Biochemist: The site on GrpE is a largely helical surface where leucines, phenylalanines and methionines lie among serines and charged groups. How does a 66-residue minibinder cover the greasy parts without burying polar atoms that have no partner?

The target is: MADEQTMDTQNQDANQAADASGEDLVARVQVLEEQLAAANDQALRVAADLQNVRRRAEQDVEKAHKFALEKFAGDLLPVIDSLERGLELSSPDDESIRPMREGIELTLKMFQDTLKRYQLEAIDPHGEPFNAEHHQAMAMQESADVEPNSVLKVFQKGYQLNGRLLRPAMVVVSKAPAPAPVSPSIDEQA

The starting binder is: SSRSREEFKRFLFDIAEKSHDILEDAAEELREEAKNGGDETVERLLDVADELLDLLDRFMRFLRRV

Predicted structure:
Amino acid sequence: MADEQTMDTQNQDANQAADASGEDLVARVQVLEEQLAAANDQALRVAADLQNVRRRAEQDVEKAHKFALEKFAGDLLPVIDSLERGLELSSPDDESIRPMREGIELTLKMFQDTLKRYQLEAIDPHGEPFNAEHHQAMAMQESADVEPNSVLKVFQKGYQLNGRLLRPAMVVVSKAPAPAPVSPSIDEQA
Amino acid sequence: SSRSREEFKRFLFDIAEKSHDILEDAAEELREEAKNGGDETVERLLDVADELLDLLDRFMRFLRRV
């Protein structure tokens, strides 16, 4: 009959060892679960940081692209203005300079065509209605030949980049002619 | 009229030469940006600057012949 107590003690010890081993495994699982949760939290924080860094980088590239275009355009506008002034100062009727006039006209056209491929477009509104968003009136002049508030002359072309105004066109705007004086009535002598 | 022609040619040549200097300086700045890992935009602007410089060179050569 001593075998039962020995067997019970061995089974009780095996059950206690199994219970202690089970509790040890539960503790290990809890530690691993906590470590996994911490690693997941770190992974989420790193992913969020990466997304923020990427978004900032994309914004910075867009700003740099815009700045480079605007800086280059700013250096270029005086060049175009000088060439246009050269053409403006030539007489269209002077045969002796006609080849030079045609040469500068072609050069200016090729310049503007090149810049248009990069979304830098001239604002040259001769004959169009005045538009305060893109034009700046430098003077007003009476004209019966065109509608009032129309562009009679462009002193300096405007330019826009990607639809954003870099400078307005400097223009002369039409206004209605002054009314003719009213002649006095002759029946006042009555 | 030949005096007015030569004066106008000189005037246009001065404009073209000064314009070339301005664009050449701008192109050099773009080349430095390209060396520092410039993006596609800088490379495209450099191409534009080089094309415009070529146009000015051709115009100045034209002016010397007329």

Structural biologist: It lays two helices along that surface. Every structure and binding outcome here is computed, not measured. Each candidate is built on the incumbent, the best design so far, and compared with it.

Biochemist: Is the binder worse after L55→M and L56→K?

Structural biologist: Yes, it is predicted to bind far worse. In the incumbent both leucines touch target F111, and L55 also reaches M110. The candidate has no reliable pose. A lysine charge beside that oily patch may be costly, but the two mutations cannot be separated.

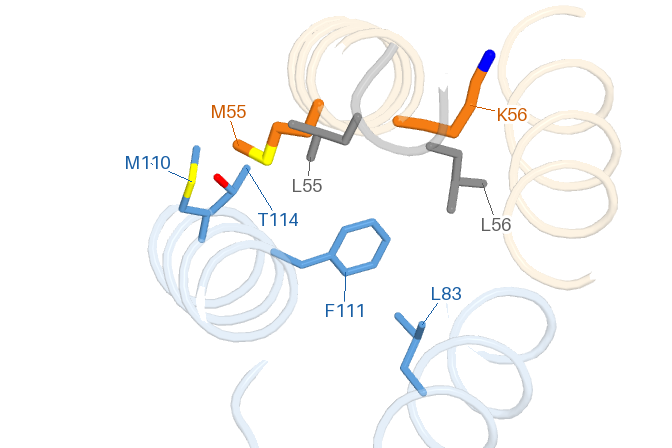
L55→M and L56→K near target M110 and F111, with old side chains gray, new ones orange and target residues blue. Dashes in these pictures mark polar contacts in a single prediction; a bond that most other predictions lack is treated as absent in the text.

Biochemist: What are F8→W and L12→S likely to do to binding?

Structural biologist: Likely diminish it greatly. In the first helix, binder F8 sits against target S90, I97 and M100, while L12 covers target G86. No credible complex emerges. Tryptophan might crowd its site, or serine might leave the glycine uncovered.

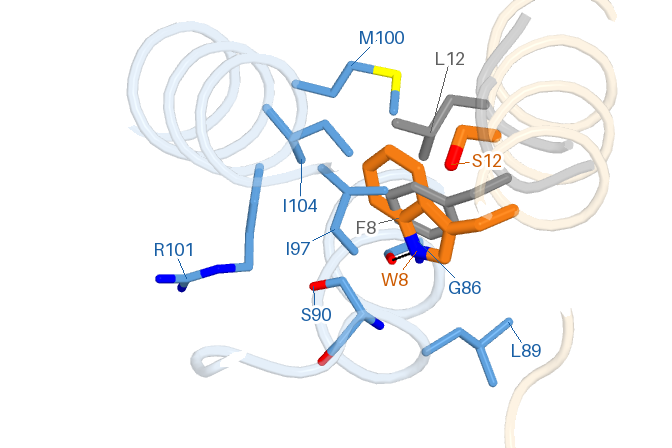
F8→W and L12→S beside target G86, S90, I97 and M100.

Biochemist: Does the L45→R candidate bind more tightly than the incumbent?

Structural biologist: No, less tightly, by prediction. Arginine at this second-helix position touches target L69 and F72 just as leucine does, so the contacts alone don't explain the loss. Perhaps its long, charged side chain suits those nonpolar neighbours poorly.

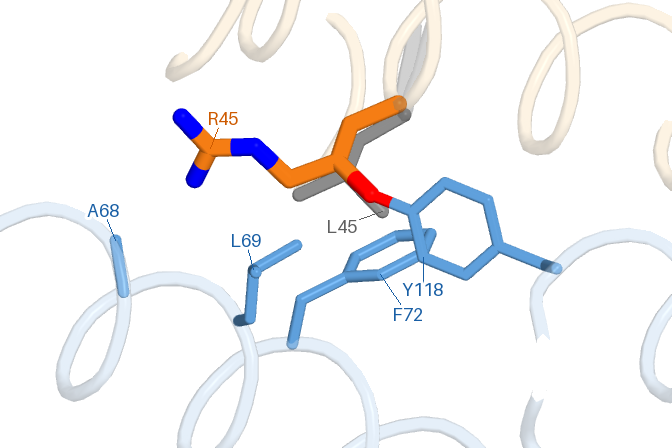
L45→R beside target L69 and F72.

Biochemist: Suppose we introduce F8→M and L23→F. What happens?

Structural biologist: Predicted binding decreases sharply, and the binder cannot be placed with confidence. Methionine removes the ring beside target I97 and M100, while phenylalanine adds bulk where L23 meets target L76 and V79. Both are hydrophobic, so shape may be the problem.

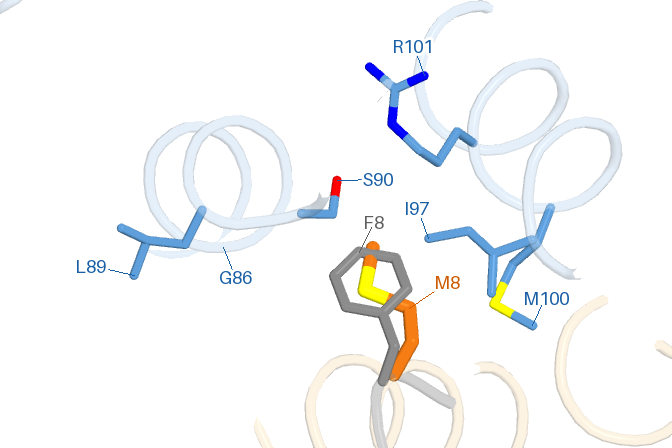
F8→M near target S90, I97 and M100.

Biochemist: Are R44→E and L55→F likely to be harmful?

Structural biologist: No, likely beneficial, and this becomes the incumbent. Binder position 44 still touches target Y118, and position 55 still touches M110 and F111. Phenylalanine may cover that pair more fully, and glutamate may suit the positive charge of target R117, though it forms no salt bridge. Neither mutation can claim the gain alone.

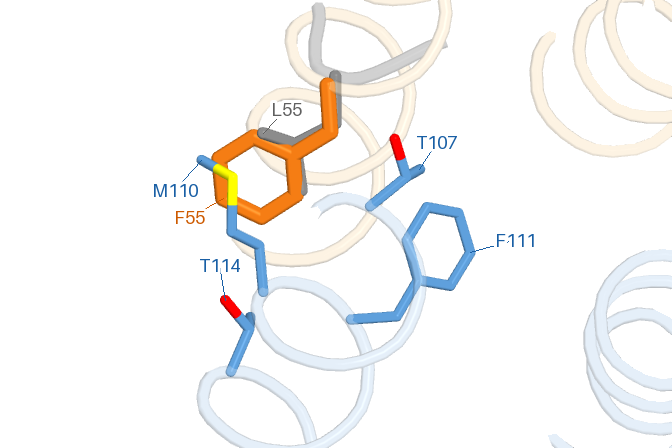
L55→F beside target M110 and F111.

Biochemist: Is the binder worse after I22→Y and L56→F?

Structural biologist: Yes, the prediction is much worse. In the incumbent, I22 lies against target D75 and V79, and L56 against L83 and F111. The candidate yields no dependable pose. Either larger ring might hold the binder's helices away from the surface.

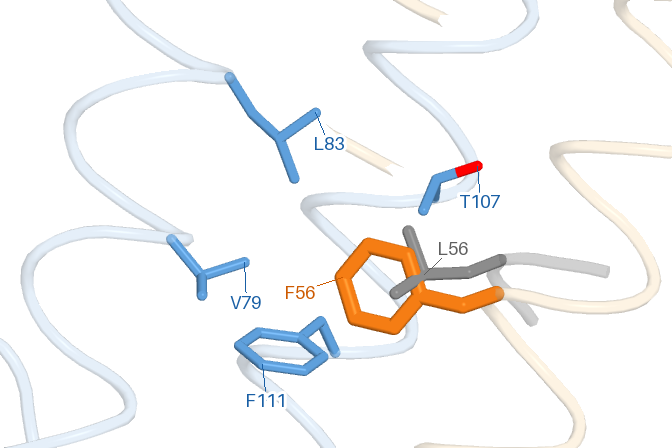
L56→F near target L83 and F111.

Biochemist: What are F8→W and L45→V likely to do?

Structural biologist: Likely weaken binding severely, leaving no trustworthy arrangement. The incumbent's F8 nestles among target L89, S90, I97 and M100, and L45 meets L69 and F72. Tryptophan again comes under suspicion, but valine's branched side chain is also less comfortable in a helix than leucine's.

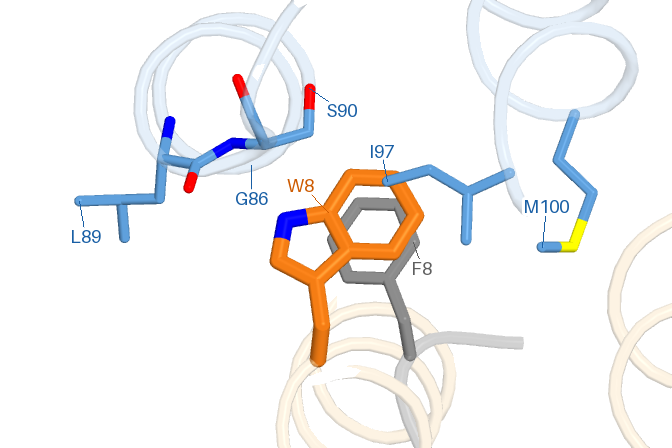
F8→W among target L89, S90, I97 and M100.

Biochemist: Do E44→R and L56→N give tighter binding?

Structural biologist: No, the modelled binding is far looser. Arginine keeps the contact with target Y118 and adds a backbone hydrogen bond there. Asparagine, however, loses target L83 and only grazes F111. Binder L12 shifts from target G86 to I104, while binder F11 and L23 lose L89 and V79, respectively. Since the starting design tolerates R44, I suspect the polar asparagine more.

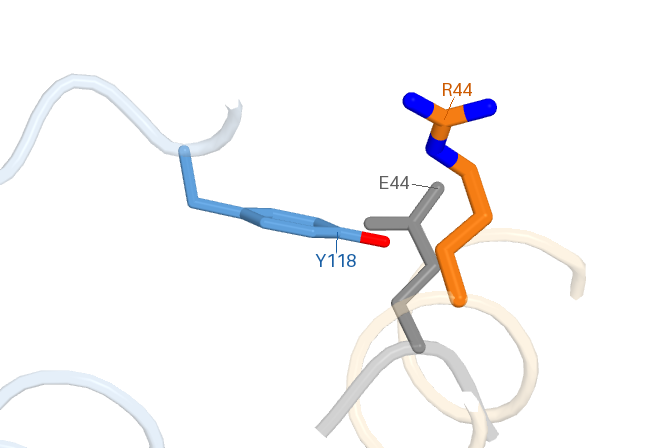
E44→R beside target Y118.

Biochemist: Say we introduce L63→E. What happens to binding?

Structural biologist: It is expected to fall steeply. L63, near the end of the second helix, rests against target M100, and with glutamate no convincing pose remains. A methionine offers a carboxylate no charge partner, so stripping water from it probably goes unrewarded.

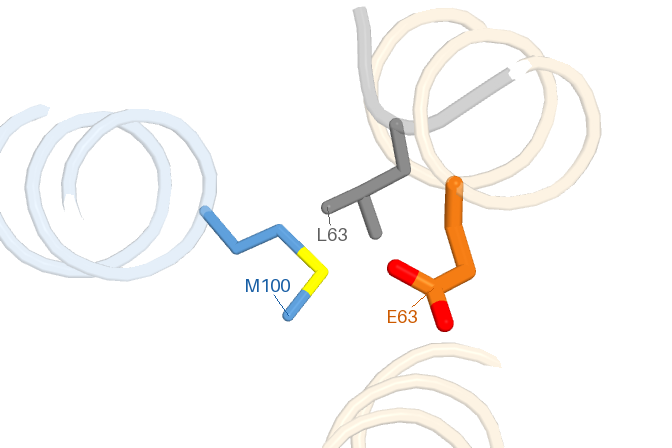
L63→E beside target M100.

Biochemist: Is L63→M likely to be harmful?

Structural biologist: Yes, likely harmful, though less so than glutamate. Methionine keeps the contact with target M100, but binder L23 loses target V79. Nonpolar character seems to preserve the pose, while leucine's branched, less flexible shape may fit better.

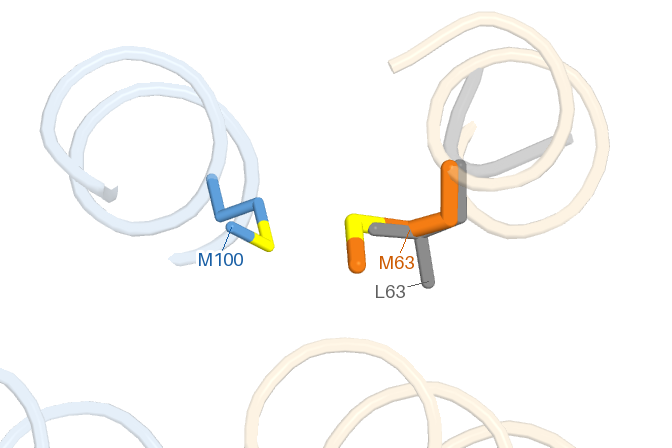
L63→M beside target M100.

Biochemist: Is the binder worse after F8→I and F59→S?

Structural biologist: Yes, far worse in the prediction, with no well-defined complex. The candidate gives up the ring near target I97 and M100 and the ring lying over G103 and I104. Glycine leaves room that a broad side chain can fill, and serine probably cannot. Either loss could be responsible.

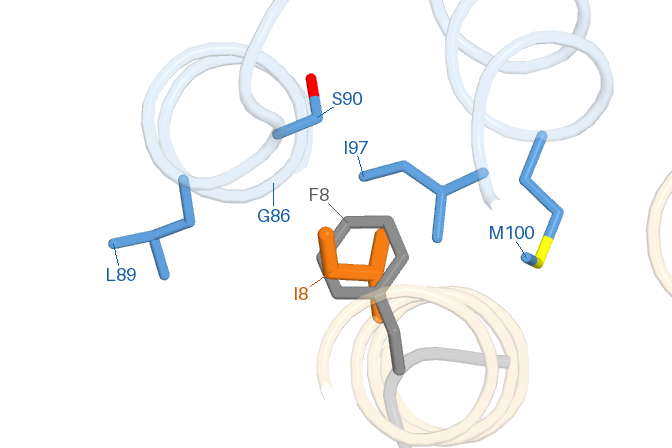
F8→I near target I97 and M100, with the candidate laid onto the earlier design's pose.

Biochemist: What are F8→Y and S19→D likely to do?

Structural biologist: Likely enhance binding, so the incumbent now carries both. Tyrosine loses target L89 but keeps S90, I97 and M100, and hydrogen-bonds to the backbone of G86. Aspartate retains serine's contact with target V79 and adds a hydrogen bond to S82. Elsewhere, binder A26 and D47 gain target D75 and Y118, while binder L23, V48 and L52 lose F111, F72 and L76, respectively. Both new polar groups find partners, which plausibly explains the gain, though their shares are unknown.

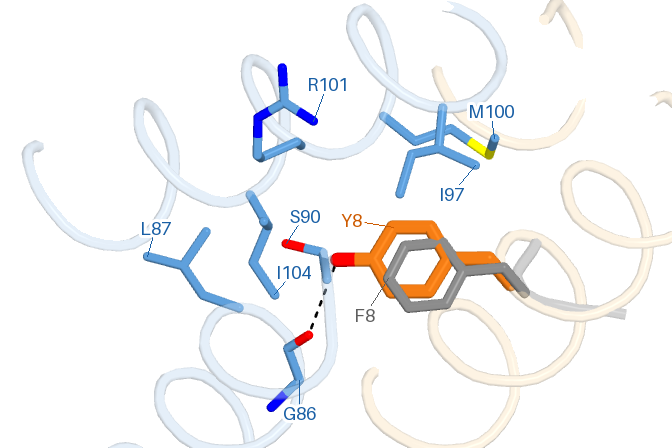
F8→Y among target G86, S90, I97 and M100.

Biochemist: Does the candidate with V42→L and F59→M bind more tightly?

Structural biologist: No, much less tightly in the model. Leucine reaches target H65, where valine has no steady contact. But methionine keeps only target I104, giving up G103 and T107. Among other shifts, binder Y8 loses target M100 and L12 loses G86, while binder F62 gains M100. Losing the flat ring at 59 is the likelier cause, though it isn't isolated.

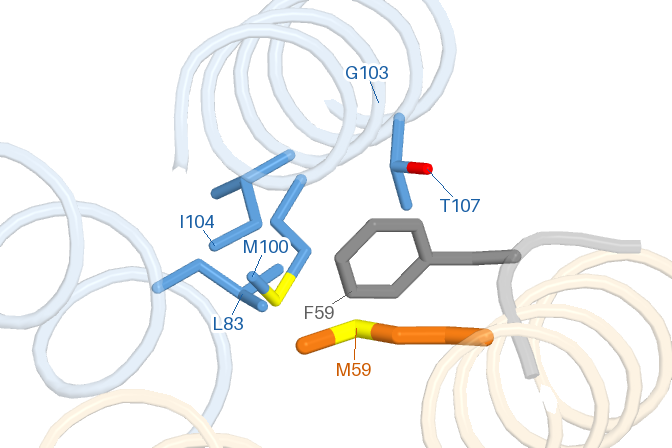
F59→M near target G103, I104 and T107.

Biochemist: If we introduce Y8→S and R58→K, what happens?

Structural biologist: Computed binding drops heavily, and the pose becomes uncertain. Binder R58 only brushes target M110, and lysine keeps its charge. Serine, though, looks too short to replace tyrosine's hydrogen bond to target G86 or its contacts with I97 and M100, making it the stronger suspect.

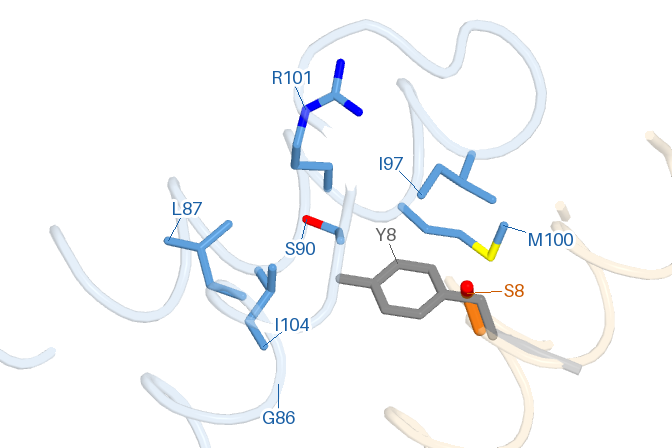
Y8→S near target G86, I97 and M100, with the candidate laid onto the earlier design's pose.

Biochemist: Is L45→S likely to be harmful?

Structural biologist: No, likely beneficial, and it is carried forward. Serine gives up target L69, keeps F72, and now touches and hydrogen-bonds to Y118. Binder L23, L30 and V48 gain target F111, A68 and T114, respectively, while binder E44 and D47 lose Y118 and L56 loses L83. A small hydroxyl-bearing residue may let the helices settle differently while pairing with the tyrosine, a combination that arginine and valine cannot offer.

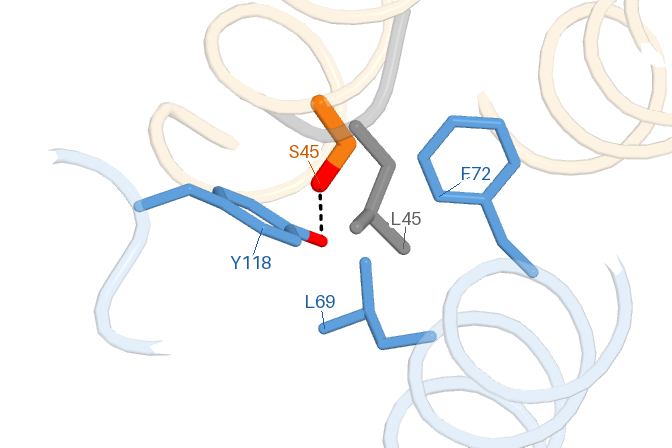
L45→S beside target L69, F72 and Y118.

Biochemist: Which design is best overall?

Structural biologist: The one carrying F8→Y, S19→D, R44→E, L45→S and L55→F. It has a confidently modelled interface and is predicted to bind far better than the start.

Its sequence is: SSRSREEYKRFLFDIAEKDHDILEDAAEELREEAKNGGDETVEESLDVADELLDFLDRFMRFLRRV

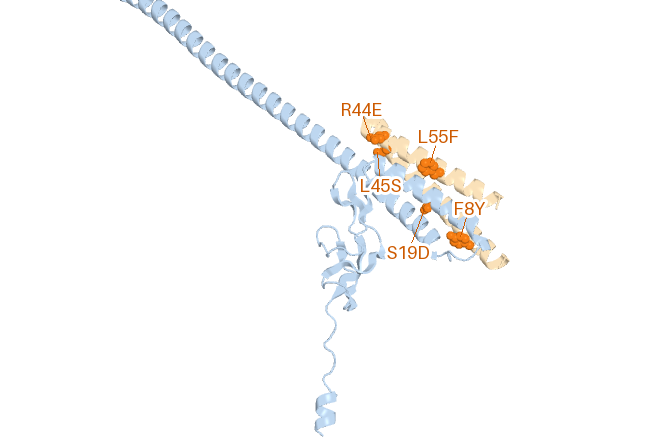
The whole final complex, with the target pale blue, the binder pale orange and side chains that differ from the start as orange spheres.

Biochemist: So what does this target want from a binder?

Structural biologist: The predictions favor a hydrophobic core with well-placed polar partners. In the binder's second helix, that means F55 and L56 against target F111, F59 over G103 and I104, and leucine at 63 against M100. In the first, they favor a tyrosine-sized ring at 8 beside target I97 and M100, with aliphatic residues at 12, 22 and 23.

The favored polar groups are binder Y8 bonding to target G86, D19 to S82, and a small serine at 45 to Y118. Binder E29 and E51 keep salt bridges to target K71 and R117, though neither is varied.

The clearest things to avoid are arginine at binder position 45 and glutamate or methionine at 63. With less certainty, because those mutations come in pairs, the predictions also disfavor polar residues at 56, tryptophan at 8, losing the ring at 8 or 59, and adding rings at 22, 23 or 56.